# Tuning a helical minibinder against EACC1

The target is effector-associated constant component EACC1 from an unclassified Streptomyces, and the sequence here may be just one domain of it. All structures and binding effects below are computed, with nothing measured.

Target sequence: MEIRFELLGSATDERDEDVESLHAWLAGDEGLRGQIRIEGVKKESPAGAMGSSIEVVLAVIGVSGALAQLPPLYAAWLTGRRRGRSARLTLNGLTPGQVERVLGALGPEATWQADLTGTQLTLTGLTAGQVTRVLAALPDPGQEHAGESGDA

Starting design: SSLYERAYKKLKDALKDTGDEFDDEFFEEKADDYFEVLDALSEYNLPDDVKDVVKENKEKFEEVVRRRRR

Folding the sequences together gives this model.
């Protein structure tokens, strides 16, 4: 599974600084190392593009339960920022259950847009709270307790 | 368990640091996003000590907002 994170809006230099800060914050986290690969990627933007020229790309390479660390880490990063920005998340390789949970977490409000093509979901116009809710919806509910299960 | 402790500690520390900075600059630049994230975290299954910090920060934020309107 892969997550691409972009910040939207004007003030390109400040926007790119914020994306680079997010990349450094996540890439510096030892708990994600070996579980989620985190890259800052310069993207080729079409003329008139609204998104950042730099994105953070997260790819799950270990256990998918490691995704449960993303909501608190993102929230911690955001509280240290000077200002928030509207975001675009591109989620690749989602299960049908993940798609349902992500869309359910955002509810019906129309300040954001969704585009679902196969297993790719693109969410544009997210607030910081909505990003947090999306990230919280990605882990399977049972996998966070897999090491404690003790079940049959 | 220990997989999440580091992430929760970072969140708790960030919230405590921000809670000490509720000044005019904070409210002009951070407050909307800060409140939205606290609201989202209130719905998330967090350890009790982290939940307490989130709740405390929300209450403090709301009290300062109320006082600034005077």
């Amino acid at each position: 599974m892969e997550i691409r994170f972009e910040l939207l809006g004007s003030a390109t230099d400040e926007r790119d600084e914020d994306v680079e800060s997010l990349h450094a914050w996540l890439a510096g986290d030892e708990g994600l190392r070996g579980q989620i690969r985190i890259e800052g990627v310069k993207k080729e933007s079409p003329a008139g593009a609204m998104g950042s020229s730099i994105e953070v790309v997260l790819a799950v390479i270990g256990v998918s339960g490691a995704l449960a660390q993303l909501p608190p880490l993102y929230a911690a990063w955001l509280t240290g920022r000077r200002r928030g920005r509207s975001a675009r998340l591109t989620l690749n390789g989602l299960t049908p259950g993940q798609v349902e949970r992500v869309l359910g977490a955002l509810g019906p409000e129309a300040t954001w847009q969704a585009d679902l093509t196969g297993t790719q979901l693109t969410l544009t116009g997210l607030t910081a709270g909505q990003v947090t809710r999306v990230l919280a919806a990605l882990p399977d509910p049972g996998q966070e307790h897999a090491g404690e299960s003790g079940d049959a | 368990s220990s997989l999440y402790e580091r992430a929760y500690k970072k969140l708790k520390d960030a919230l405590k640091d921000t809670g000490d900075e509720f000044d005019d600059e904070f409210f002009e630049e951070k407050a909307d996003d800060y409140f939205e994230v606290l609201d989202a975290l209130s719905e998330y299954n967090l350890p009790d000590d982290v939940k307490d910090v989130v709740k405390e920060n929300k209450e403090k934020f709301e009290e300062v907002v109320r006082r600034r309107r005077r």

The 70-residue binder lays two helices against the target. On the first, A7, Y8, L11 and A14 follow the target helix from Q69 to A76, while K10 makes a salt bridge with target D29. On the second, E29, K30 and D33 meet the target loop from R81 to G84, and V37 and L41 sit against target A75. Farther along, binder D39, A40 and E43 gather around target R133.

## Step 1: A7K/E36K

Were the binder to take on A7K/E36K, the predicted result would be a large loss of binding. A7 nestles among target Q69, P72 and L73, whereas lysine keeps only Q69, and nearby binder Y4 comes off the surface. K36 also gives up the glutamate's hydrogen bond to target T127. Position 7 looks too cramped for lysine, though either mutation could be responsible. The starting design remains the baseline.

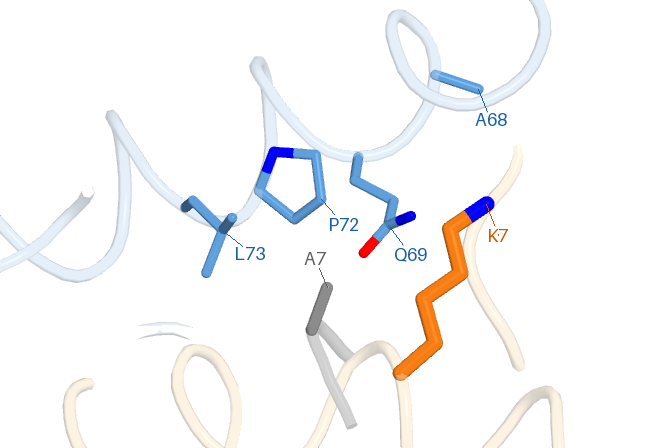
A7K beside target A68, Q69, P72 and L73, with the old side chain gray, the new one orange and target residues blue. The close-ups each come from a single predicted structure, whose polar contacts are dashed; the discussion ignores those that don't recur across predictions.

## Step 2: D39L/A40K/L41K

D39L/A40K/L41K leaves the design a much weaker binder in the prediction. In the baseline, D39 pairs with target R133, A40 lies against T132 and R133, and L41 covers A75. The variant cannot be placed reliably, so there are no new contacts to read. Removing an acid and adding lysines near an arginine and a nonpolar patch is plausibly costly.

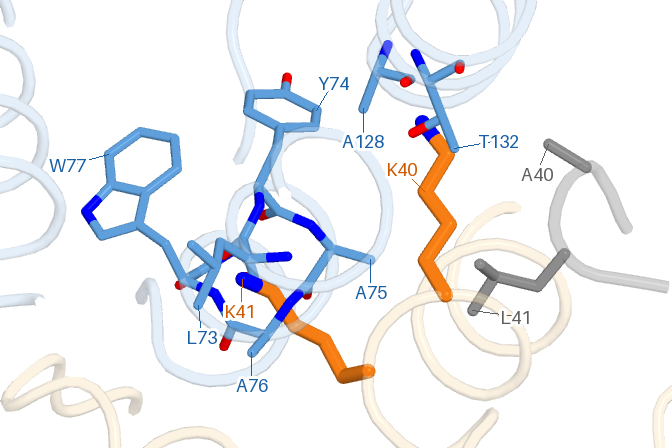
A40K and L41K, overlaid on the baseline pose, near target A75, L78, A128 and T132.

## Step 3: E29D/Y34W

What E29D/Y34W does to predicted binding is leave it about where it is. The shorter acid still forms a salt bridge with target R82. Tryptophan keeps the tyrosine's contact with target T79 and reaches L78, but binder T18 loses its hydrogen bond to the T79 backbone. Gains and losses may cancel, and neither mutation is kept.

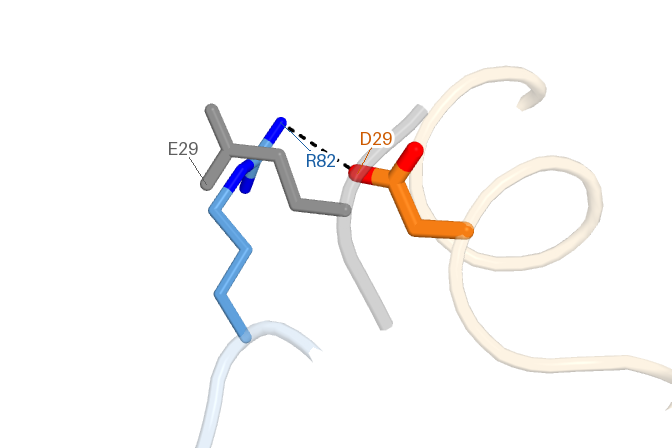
The binder's E29D mutation next to target R82.

## Step 4: L11S/L41S

The L11S/L41S variant's computed affinity falls sharply. Both leucines normally meet target A75, with L11 also covering P72 and A76. With serines, no dependable binding geometry emerges. A small hydroxyl is a poor substitute for that hydrophobic bulk, and the binder's own helix packing may suffer too.

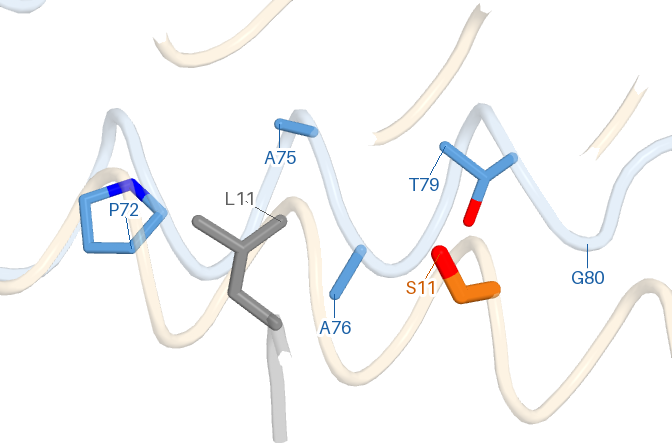
L11S, overlaid on the baseline pose, facing target P72, A75, A76 and T79.

## Step 5: E36Q/V37M

For E36Q/V37M, the prediction is essentially no change in binding. Glutamine preserves the hydrogen bond to target T127, suggesting that this bond needs no charge. Methionine holds the valine's contacts with target A75 and L78 but lets go of A128. The baseline stays as it is.

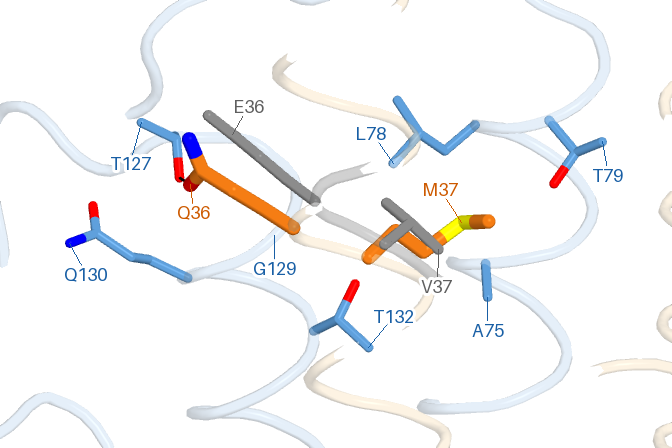
V37M and E36Q with target A75, L78, T127 and G129.

## Step 6: A7G/D39K/E43W

Giving the binder A7G/D39K/E43W would be expected to cost it binding. Without the alanine methyl, position 7 only grazes target P72 and L73. Both salt bridges to target R133 disappear as well: K39 finds no lasting partner, and W43 simply rests against the arginine. Lost packing, lost charge pairing and glycine's weak helix preference could all contribute.

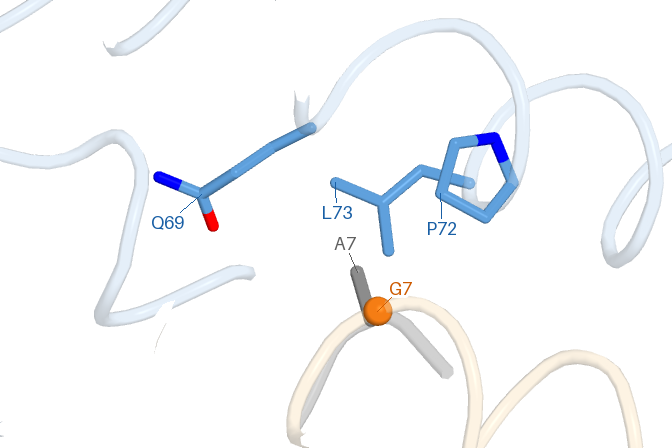
A7G opposite target Q69, P72 and L73.

## Step 7: L11F/L41R

L11F/L41R makes for a far weaker predicted binder. As in step 4, replacing the leucines over target A75 leaves the complex without a trustworthy arrangement. Phenylalanine may fit poorly, or arginine may bring charge into a nonpolar seam. With smaller and larger pairs both failing, I infer that at least one site is particular about shape or polarity.

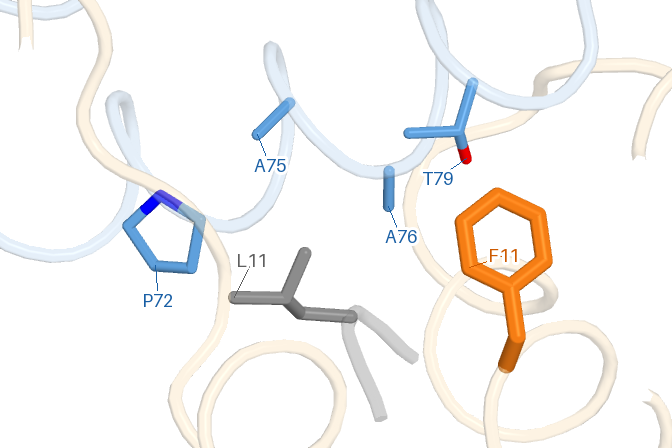
L11F, superimposed on the baseline pose, near target P72, A75, A76 and T79.

## Step 8: R6H/A40Y

The modelled effect of R6H/A40Y is to leave binding much the same. Histidine trades the arginine's contact with target E30 for hydrogen bonds to target D29, Q69 and the G31 backbone. Y40 retains target T132 and R133 and extends to A136. There appears to be room for both, but the added contacts bring no net benefit, and neither is carried forward.

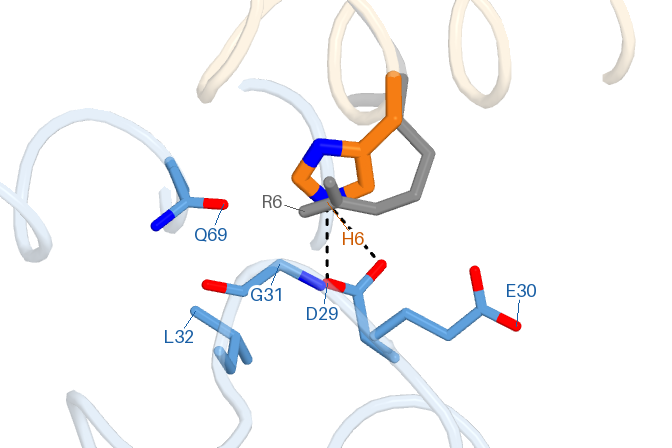
R6H among target D29, E30, G31 and Q69.

## Step 9: Y4F/R6W/D39L

Predicted affinity drops steeply for Y4F/R6W/D39L. The original residues meet target A68 and Q69, E30, and R133, respectively, but the variant's placement is too uncertain to interpret. Tryptophan may suit the acidic patch poorly. D39L also appears in step 2, though never alone, so its share of the loss is unknown.

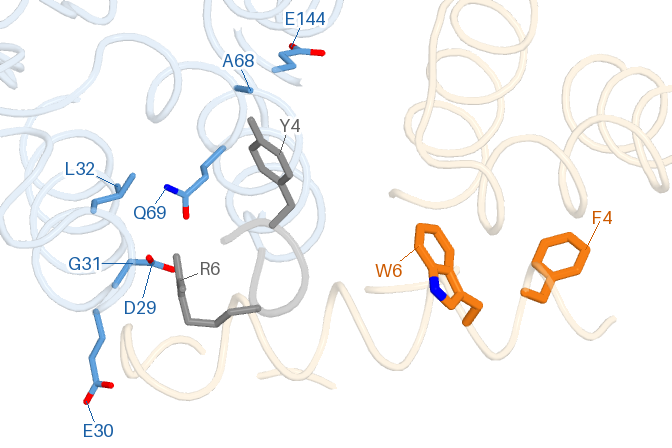
Y4F and R6W, overlaid on the baseline pose, near target D29, E30, A68 and Q69.

## Step 10: Y4E/Y44M

With Y4E/Y44M, the computed verdict is stronger binding. E4 keeps target A68, loses Q69 and sits near target E144, a like charge that would ordinarily be unfavorable. M44 touches target P71 and A136, just as the tyrosine does, and binder L3 picks up target G31. These contacts do not readily explain the gain. The variant becomes the baseline.

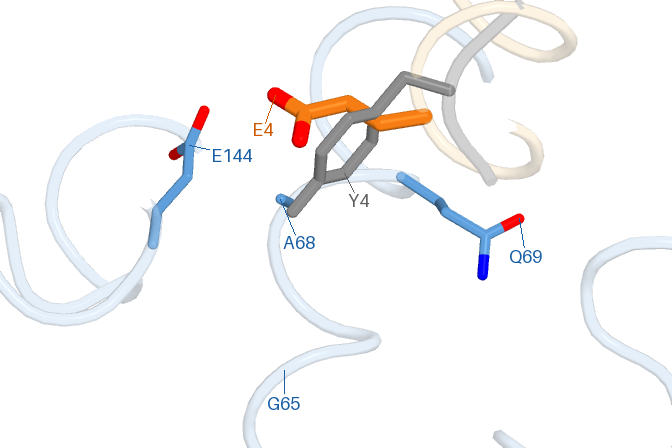
Y4E with target G65, A68, Q69 and E144.

## Step 11: E4I/M44Y

Were this baseline to take on E4I/M44Y, modelled binding would weaken. Isoleucine removes the charge near target E144 and regains Q69, while tyrosine meets the same target P71 and A136 as methionine. Nothing in those contacts accounts for the loss. The result agrees with step 10 in favoring E4, M44 or both, and both stay.

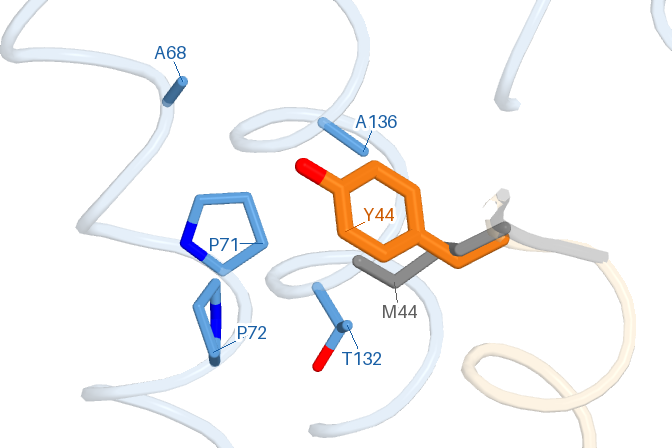
M44Y near target P71, P72, T132 and A136.

## Step 12: A7M/D33S

A7M/D33S leaves the binder much weaker by computation. Methionine touches target Q69 and P72 but misses L73, and binder E4 and K10 lose contacts on either side, as though the larger residue props the helix away. Meanwhile, serine loses the aspartate's hydrogen bond to the target G84 backbone and scarcely reaches A128, so the blame cannot go to position 7 alone.

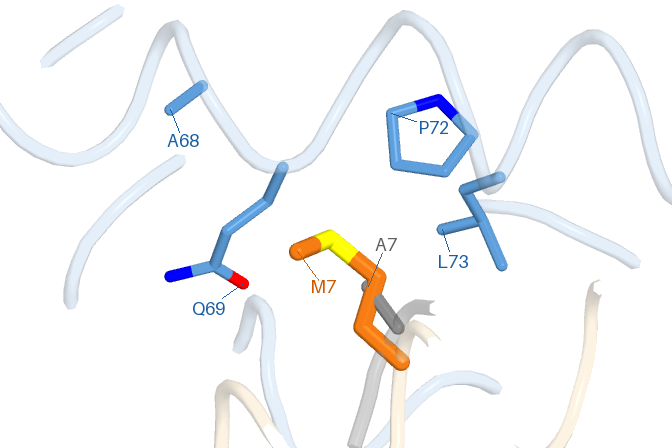
A7M against target A68, Q69, P72 and L73.

## Step 13: K30M/R70Q

What K30M/R70Q does to predicted binding is strengthen it. In the baseline, K30 touches target R81 and hydrogen-bonds to the backbone of T79 and R81. Methionine exchanges those bonds for broader packing across target L78, R81, R82 and R83, and binder F26 now meets R82.

Arginines have long aliphatic stems, so a neutral, flexible side chain probably lies among them more comfortably than another positive charge. Position 70 makes no sustained target contact in either form. That makes K30M the likelier cause, although it is not tested alone. Both mutations enter the baseline.

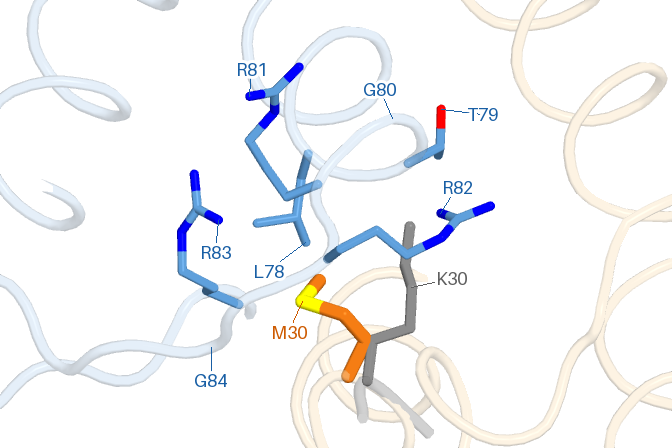
K30M alongside target L78 through G84, including R81, R82 and R83.

## Step 14: L3P/F27M/D39E

The L3P/F27M/D39E variant's expected affinity rises. Proline keeps the leucine's contact with target Q69 but drops G31. Position 27 has no steady partner on the target before or after, and position 39, by now only brushing target R133, does the same as glutamate. The contacts offer no clear explanation, and the effect may lie within the binder, perhaps at the start of the first helix, where proline is often comfortable. All three mutations are carried forward.

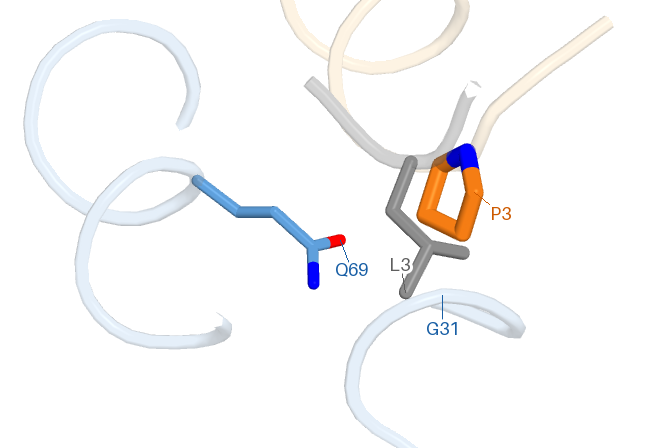
L3P near target G31 and Q69.

## Step 15: Y34N/M44Y

For Y34N/M44Y, the prediction is reduced binding. Y34 rests on target T79, which the shorter asparagine hardly reaches. Y44 keeps target P71 and adds packing and a backbone hydrogen bond at A136, yet the variant still falls behind. Losing the ring at 34 is a reasonable suspect, but M44Y also accompanies the loss in step 11. The baseline is unchanged.

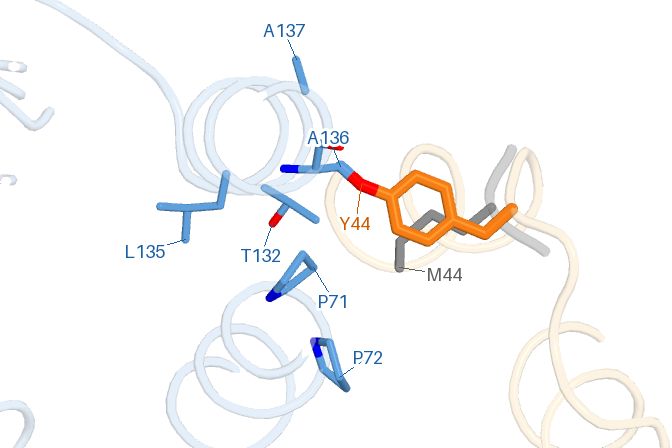
M44Y with target P71, T132, L135 and A136.

## Step 16: V37Q/A40F

Introducing V37Q/A40F would lower predicted binding. Glutamine stays against target A75 and L78 but loses A128, putting a polar amide on a nonpolar surface. Phenylalanine retains target T132 and R133 but loses G129. Binder Y34, L41 and M44 all shed packing contacts, suggesting that the second helix sits differently. Since step 8 accommodates tyrosine at 40, I suspect V37Q more. Neither mutation is kept.

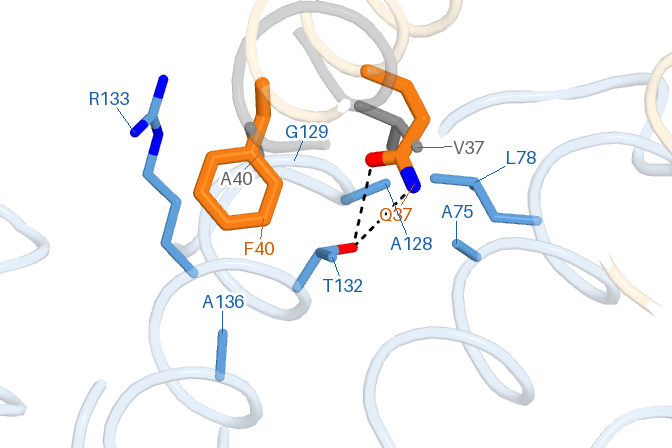
V37Q and A40F facing target A75, L78, A128, T132 and R133.

## The final design

The best design is the baseline from step 14, carrying L3P/Y4E/F27M/K30M/D39E/Y44M/R70Q. It is predicted to bind far better than the start, with a confidently modelled interface.

Final sequence: SSPEERAYKKLKDALKDTGDEFDDEFMEEMADDYFEVLEALSEMNLPDDVKDVVKENKEKFEEVVRRRRQ

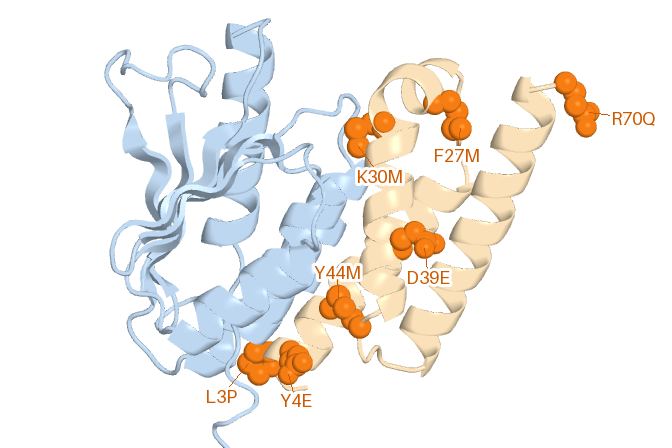
The final complex, with the target pale blue, the binder pale orange and side chains that differ from the start shown as orange spheres.

## What this target wants from a binder

The predictions favor a close, nonpolar fit along the target helix from P72 to T79. On the binder, that means alanine at 7, leucines at 11 and 41, a hydrophobic residue such as valine or methionine at 37, and an aromatic ring at 34. Because every step combines mutations, these individual preferences are inferences.

Beside the target's arginine-rich loop, the favored design has methionine at binder position 30, with acids retained at 29 and 33. Binder position 36 offers a hydrogen bond to target T127, for which glutamate and glutamine both serve. Binder R6 and K10 pair with target D29, and binder E43 with target R133. At the edges, binder E4 and M44 are favored together, for reasons the contacts leave open.

The predictions argue against enlarging or removing the side chain at binder position 7, putting polar or charged residues in the hydrophobic center, and replacing the acids near target R133. They also caution against judging a design by added contacts, since variants that gain hydrogen bonds can come out level or behind.